Interviewer: The target is phage protein U, or possibly one domain of it.

Its sequence is: MSTLISVGAAPLRLIGLNPQRLSHQSETRLPGRATFTGMDYQATGRGERLARIEVLTLPHVFGGLDALGWLEAHHLNQDPVTYFRLEANYLGRLLGQVVIRELYVDEERLHPFTGRGRMLTAELGLVFV

The starting design, a 71-residue minibinder, is: SKKAIRREIKYVRADIKQLKAERKMVKKAIKIAKKDPSKAEQLPILRRMLRAIRAELRVFRAELKELLAAQ

Backbone model:
Amino acid sequence: MSTLISVGAAPLRLIGLNPQRLSHQSETRLPGRATFTGMDYQATGRGERLARIEVLTLPHVFGGLDALGWLEAHHLNQDPVTYFRLEANYLGRLLGQVVIRELYVDEERLHPFTGRGRMLTAELGLVFV
Amino acid sequence: SKKAIRREIKYVRADIKQLKAERKMVKKAIKIAKKDPSKAEQLPILRRMLRAIRAELRVFRAELKELLAAQ
């Protein structure tokens, strides 16, 4: 099932930075748990909402470096940006506003075996704001 | 080599075909969002995606032109 994702100005799609894994996590501080005491009627059990996206490209084949540039800019500026997903049924989902809190980029040389380019992977740590 | 160039042409043509499919998907999403006021805030995002796809198509079409000339 094919989807198109954007994080701010950065499109994440099959041609380009291709999403390999998407995960969403939310934490709630539950009343009555060991970590939630004395929070009678003025405290909340809210934790952070997080998302992680892993992407991959072979820049010489699929491009995607422009999108990576946008991710780097959003991360550097710590801008709240829109996390959006377009489903294969053409329905868009505004998942929320996020900040790219973490951006890890790995480059791997392929020259010794294939004689071509680089494989580029990136992992985005998103925090909903 | 000529074999390598032909292989690259095949890959670039496949990439262009995929980008055209993504363009069509976004265009249809725009058409749907235009009809539904509750989706109006998606339109700037979808239009940005469309612009990005069109820019990528220009890049891959230029690359294809270069490869065909080198063939």
């Amino acid at each position: 099932m094919s989807t198109l994702i954007s994080v701010g100005a950065a499109p994440l799609r099959l041609i380009g930075l291709n999403p390999q894994r998407l995960s969403h996590q939310s934490e709630t501080r539950l009343p009555g748990r060991a970590t939630f005491t004395g929070m009678d009627y003025q405290a909340t059990g809210r934790g952070e909402r997080l998302a992680r996206i892993e992407v991959l490209t072979l820049p010489h084949v699929f491009g995607g470096l422009d999108a990576l540039g946008w991710l780097e800019a959003h991360h550097l500026n710590q801008d709240p940006v829109t996390y959006f997903r377009l489903e294969a049924n053409y329905l868009g989902r505004l998942l929320g506003q996020v900040v790219i809190r973490e951006l890890y980029v790995d480059e791997e040389r392929l020259h010794p075996f294939t004689g071509r380019g680089r494989m580029l992977t990136a992992e985005l740590g998103l925090v909903f704001v | 080599s000529k074999k390598a160039i032909r292989r690259e042409i095949k890959y670039v043509r496949a990439d262009i075909k995929q980008l055209k499919a993504e363009r069509k998907m976004v265009k249809k999403a725009i058409k749907i969002a235009k009809k539904d006021p509750s989706k109006a805030e998606q339109l700037p995002i979808l239009r940005r995606m469309l612009r990005a796809i069109r820019a990528e198509l220009r890049v891959f079409r230029a690359e294809l032109k270069e490869l065909l000339a080198a063939q």

What does the site look like?

Designer: The binder's two helices lie across target strands carrying L4, F84, L86 and Y90, a loop with R13 and I15, and a helical stretch with V61 and F62. All structures and binding effects here are computed, not measured.

Interviewer: Each trial alters the best design so far, the parent. Where does Q42Y land relative to the start?

Designer: Below it, in the prediction. Q42, on binder helix 2, touches target F84 and L94 and hydrogen-bonds to the backbone of target G92. A bulky tyrosine may not reproduce that fit, though its placement is uncertain.

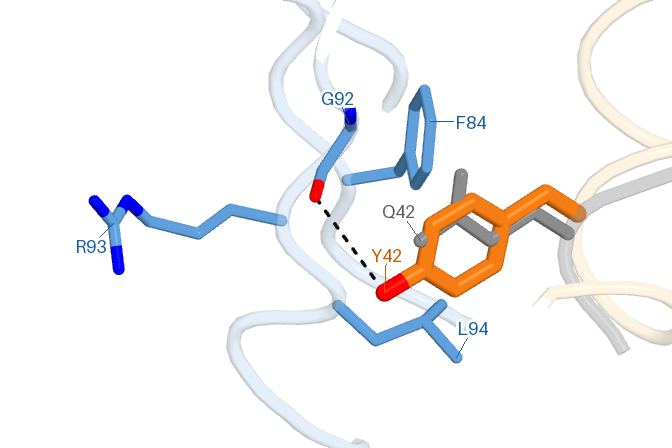
Q42Y, old side chain gray and new orange, with target F84, G92 and L94 in blue. In every panel, a dashed line is a polar contact in that particular model; some don't hold up in repeat predictions, and the text doesn't count them.

Interviewer: Do L19K and A29L leave affinity intact?

Designer: No, predicted affinity drops sharply. On binder helix 1, L19 rests against target I15 and A29 against target L86. No reliable pose emerges, but added charge at 19 or bulk at 29 could disturb these nonpolar contacts.

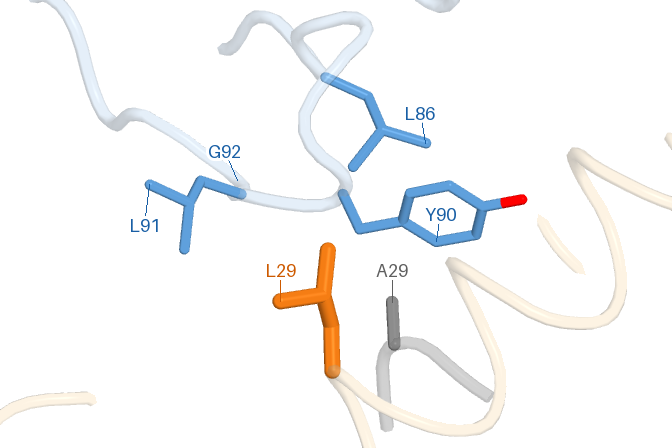
A29L beside target L86 and Y90.

Interviewer: Is E8I with E22I an improvement?

Designer: No, a predicted step backward. Binder E8 has no steady partner, while E22 touches target L4 and forms a salt bridge with target R13. The new contacts are unresolved, and neither substitution can be blamed alone.

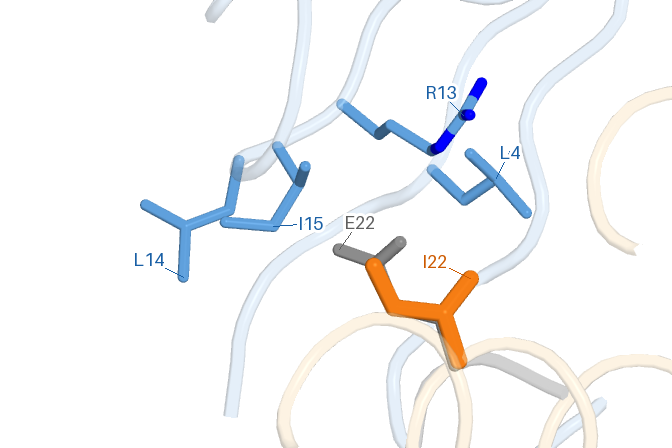
E22I beside target L4 and R13.

Interviewer: Where does the combination of D15Q, E22Q, A29E and E56R land?

Designer: Far below the parent, as modelled, with no dependable pose. Glutamine cannot keep the salt bridge to target R13, and A29E brings charge toward target L86. The charge changes near target I15 and F62 might also matter.

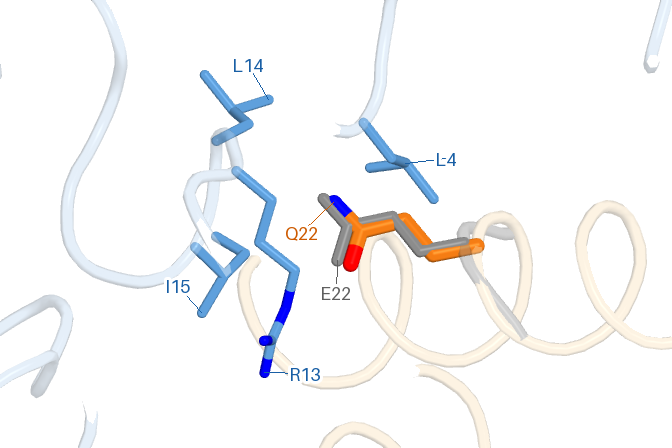
E22Q laid onto the parent's pose, near target L4 and R13.

Interviewer: Does affinity survive K28Q and I45L?

Designer: It is predicted to drop. Binder K28 lies against target Y90, and I45 against target T82 and F84. Leucine is as hydrophobic as isoleucine but branches differently, so shape may matter, although the pose is uncertain and K28Q could equally be responsible.

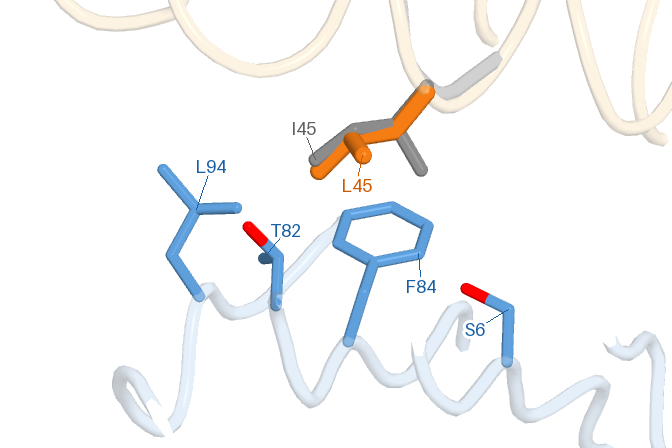
I45L beside target T82 and F84.

Interviewer: Do A29R, Q42N, L46I and F60Y improve on the parent?

Designer: No, predicted binding is much weaker. The original residues at 29, 42 and 46 cover the target strands around F84 and L86, and binder F60 meets target I15 and F62. The shorter asparagine might miss the backbone of target G92, but no trustworthy pose settles this.

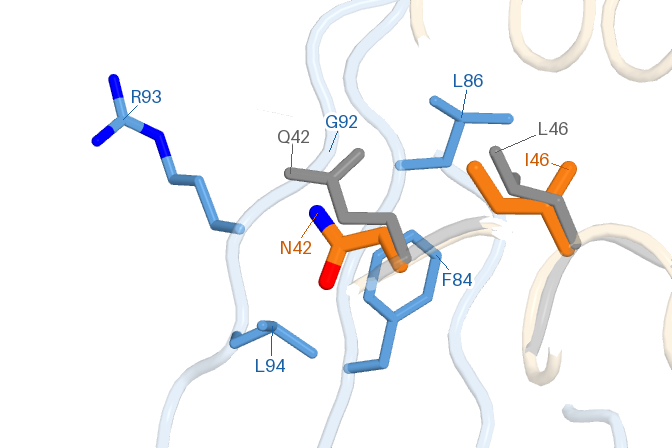
Q42N and L46I laid onto the parent's pose, near target F84, L86 and G92.

Interviewer: Where do E22N, M25F, L46F and A52E leave the design?

Designer: Far below the parent in predicted binding. Binder M25 nestles among target L4, L86 and Y90, and L46 meets target F84 and L86. Rigid rings might crowd this patch, and E22N gives up the salt bridge, but the new arrangement is unclear.

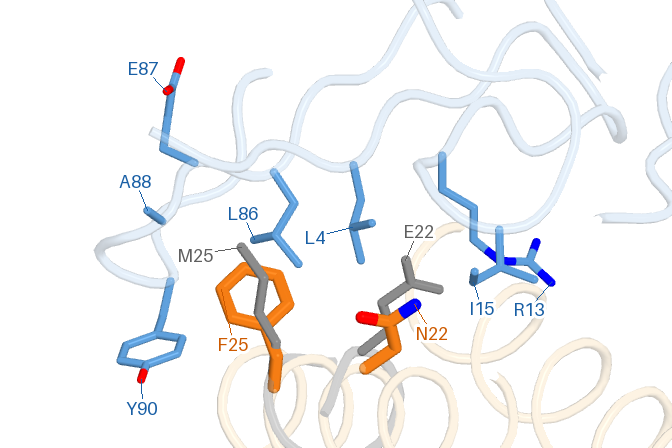
M25F and E22N laid onto the parent's pose, near target L4, R13, L86 and Y90.

Interviewer: Does I32Q preserve affinity?

Designer: No, computed affinity falls. Binder I32 lies against target Y90. Polar glutamine is probably a poorer partner for that aromatic side chain, though it cannot be placed reliably.

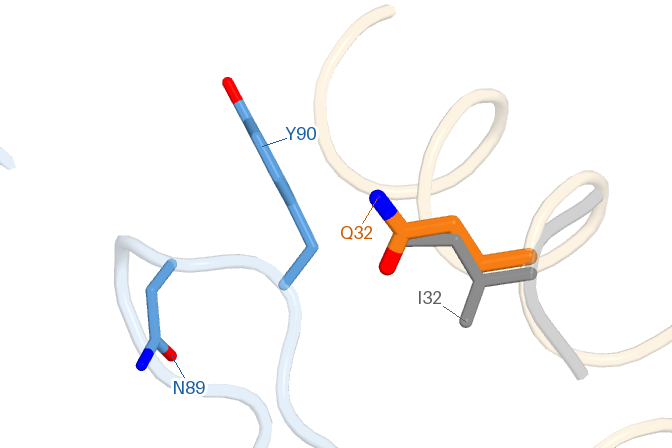
I32Q beside target N89 and Y90.

Interviewer: Is L19Y an improvement?

Designer: No, a predicted setback, with an uncertain pose. Leucine's contact with target I15 may call for a moderately sized aliphatic side chain, which would also fit the earlier loss involving lysine.

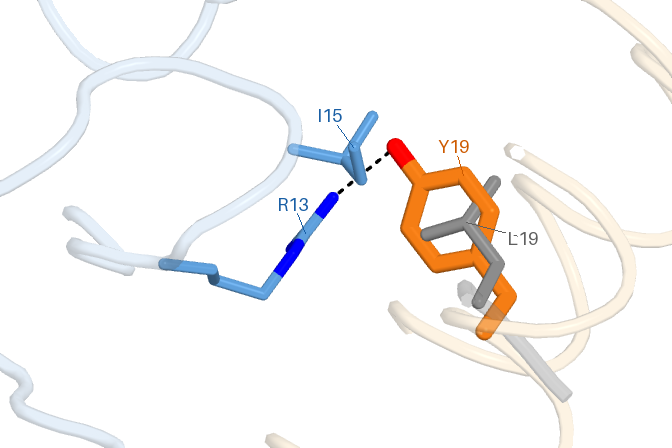
L19Y beside target R13 and I15.

Interviewer: Where does Q18D with A52S land?

Designer: Above the parent in the prediction, so both carry forward. Binder D18 keeps glutamine's contacts with target L14 and I15. Where A52 only grazes target P11 and R13, serine's hydroxyl hydrogen-bonds to that arginine, and binder M49 gains contact with target I5. The new bond may help, but the substitutions are not separated.

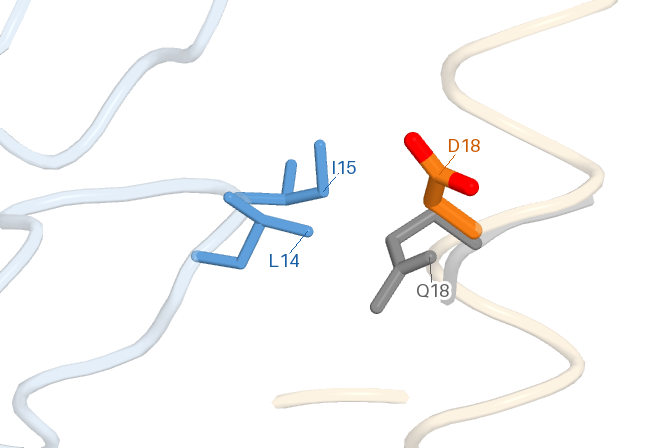
Q18D beside target L14 and I15.

Interviewer: Does R48I leave affinity intact?

Designer: No, predicted affinity drops. Binder R48 leans on target A9, whereas isoleucine finds no steady partner. Reaching this loop seems to need a longer side chain.

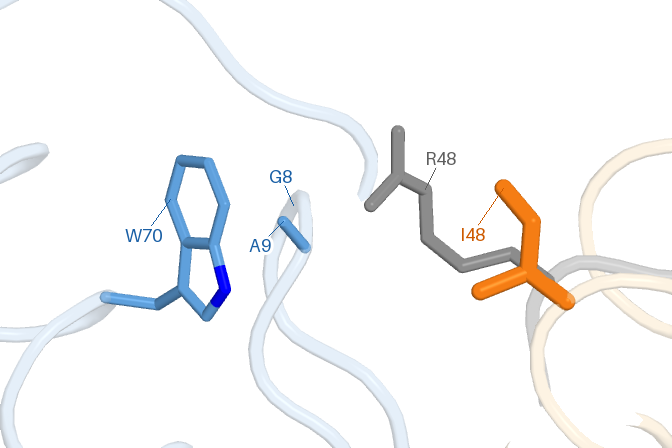
R48I near target G8 and A9.

Interviewer: Is E22I alone an improvement?

Designer: Yes, a large predicted one, and it joins the parent. Isoleucine keeps the contacts with target L4 and R13, but gives up the salt bridge and the hydrogen bonds to the backbone of target L14 and I15. Binder F60 also loses target V61. Partly burying glutamate may cost more in lost hydration than its bonds repay. The earlier loss with E22I could reflect the accompanying E8I or the different parent.

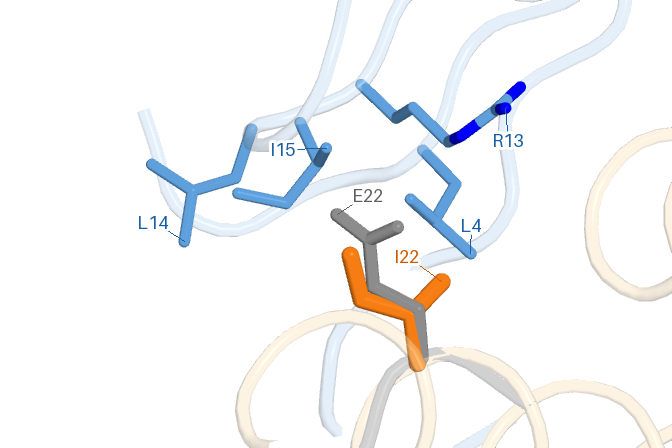
E22I among target L4, R13, L14 and I15.

Interviewer: Where does the variant with D15V, I22M, I32T and F60Y land?

Designer: Far below the parent, as computed. Binder V15 settles against target I15 and F62, and M22 extends to target L14 and I15. However, T32 loses target Y90, and Y60 trades target F62 for a hydrogen bond to the backbone of target V61. Those lost aromatic contacts may outweigh the additions.

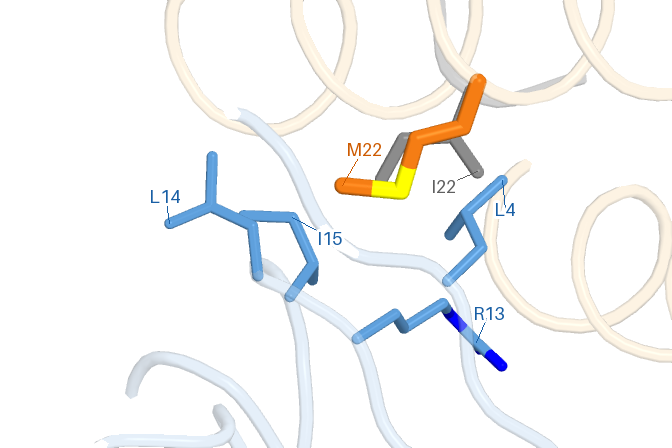
I22M among target L4, R13, L14 and I15.

Interviewer: Do E8H, D18G, A29G and I53L leave affinity unchanged?

Designer: No, predicted affinity actually increases, and all four carry forward. Binder L53 rests against target R13, which isoleucine only brushes, while Y11 gains target V61 and D15 gains target I15. In exchange, position 8 loses a salt bridge to target R116, and S52 its hydrogen bond. G18 and G29 only skim the target near I15 and L86, respectively. Smaller residues may let the helices settle differently, but no single substitution can take the credit.

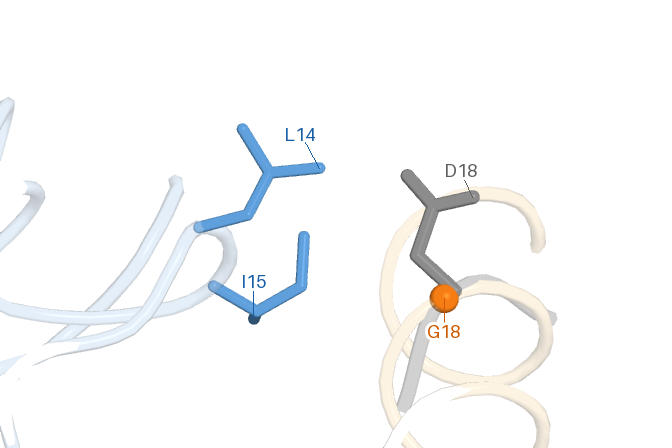
D18G beside target L14 and I15.

Interviewer: Are D15R, K28Q, G29V and S52L an improvement together?

Designer: No, a large predicted step backward. In the parent, D15 meets target I15 and F62, K28 meets target Y90, and G29 and S52 sit close to the target surface. Larger residues may not fit, though the variant's pose is too uncertain to tell.

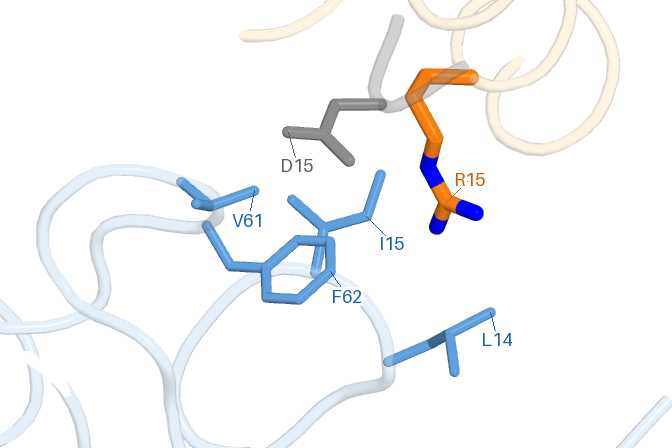
D15R near target I15, V61 and F62.

Interviewer: Where do D15S, L19F, I32L and Q42S put the design?

Designer: Far below the parent in the prediction, without a reliable pose. They alter the partners of target I15, Y90 and G92 at once. Serine may be too short for glutamine's backbone bond, and positions 19, 32 and 42 have each proved sensitive alone.

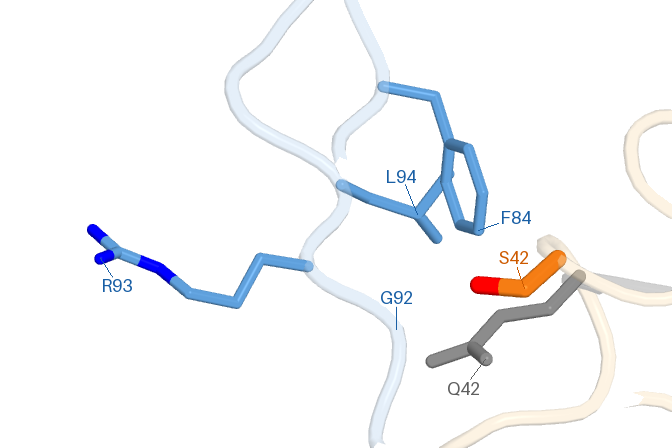
Q42S laid onto the parent's pose, near target F84, G92 and L94.

Interviewer: Does L53Q keep affinity intact?

Designer: No, predicted affinity falls steeply. Glutamine hydrogen-bonds to target R13, and binder E56 gains a salt bridge to it, yet leucine's packing is gone. Arginine has a hydrocarbon stem as well as a charged tip, and nonpolar contact seems more valuable here.

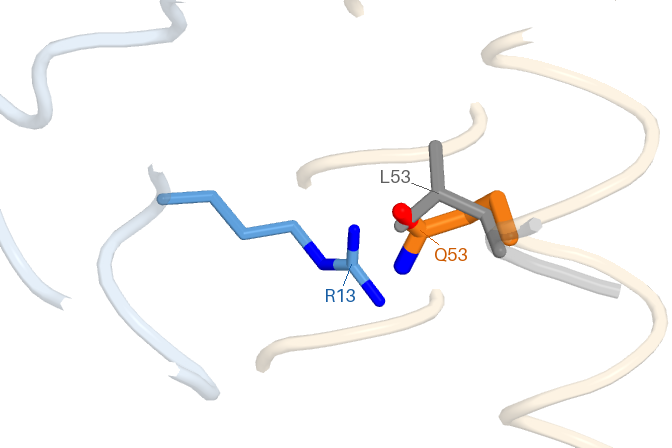
L53Q beside target R13.

Interviewer: Is E41R with L53F an improvement?

Designer: No, a large modelled setback. Binder R41 touches target L94 as glutamate does, and F53 reaches target L4 as well as R13. Binder E56 bridges to target R13 and escapes the like charge of target D66, but binder D15 and F60 both lose target F62. The ring may shift the binder unfavorably.

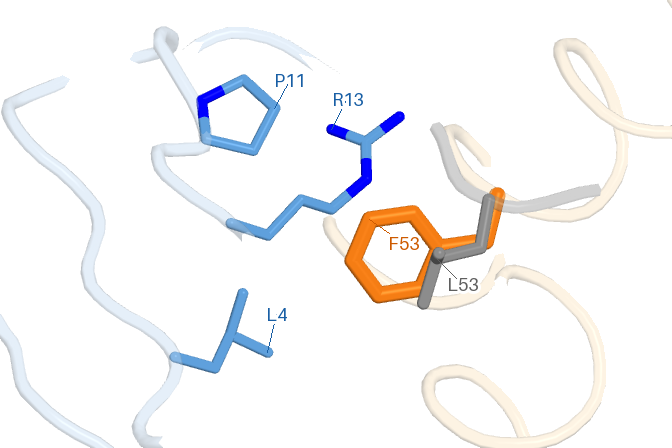
L53F beside target L4, P11 and R13.

Interviewer: Where does H8F with L53F land?

Designer: Far below the parent in predicted binding. Binder F8 rests on target H60, which histidine only grazes, F53 meets target L4, P11 and R13, and E56 again bridges to that arginine. These added contacts do not explain the loss. L53F is the shared suspect, though it is never tested alone.

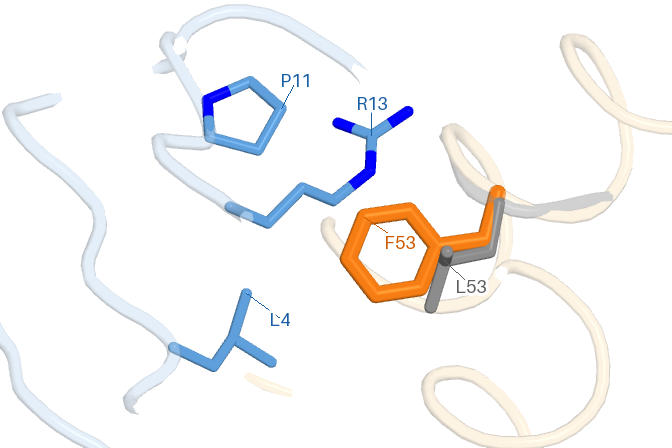
L53F among target L4, P11 and R13.

Interviewer: Which design is best overall?

Designer: The one carrying E8H, Q18G, E22I, A29G, A52S and I53L. It is predicted to bind far better than the start, with a confidently modelled interface.

Its sequence is: SKKAIRRHIKYVRADIKGLKAIRKMVKKGIKIAKKDPSKAEQLPILRRMLRSLRAELRVFRAELKELLAAQ

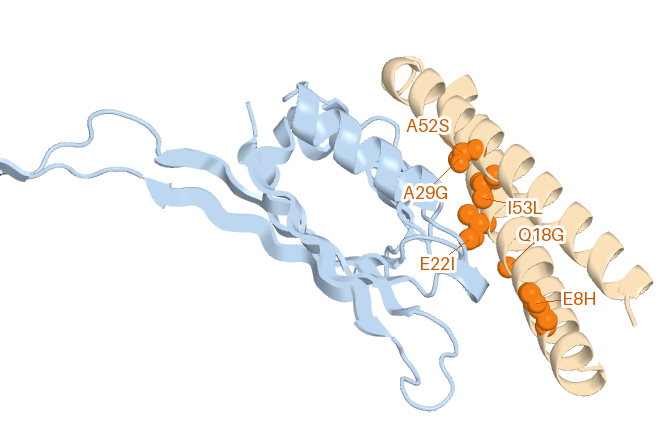
The final complex, target pale blue and binder pale orange, with side chains that differ from the start as orange spheres.

Interviewer: What does this target want from a binder?

Designer: The predictions favor medium-sized aliphatic side chains around target R13, with isoleucine at binder position 22 and leucine at 53. They also favor keeping binder L19 on target I15, I32 on target Y90, the long R48 at target G8 and A9, and Q42 bonded to the backbone of target G92. Hydrophobic M25, I45, L46 and M49 on the binder cover the target strands, and F60 meets target F62, though none is tested alone.

The predictions disfavor glutamine at binder positions 32 and 53, and tyrosine at 19 and 42. Less certainly, since the evidence comes from combined substitutions, they favor keeping 29 and 52 small and avoiding phenylalanine at 53. Near target R13, they favor well-fitted nonpolar packing over extra hydrogen bonds or salt bridges.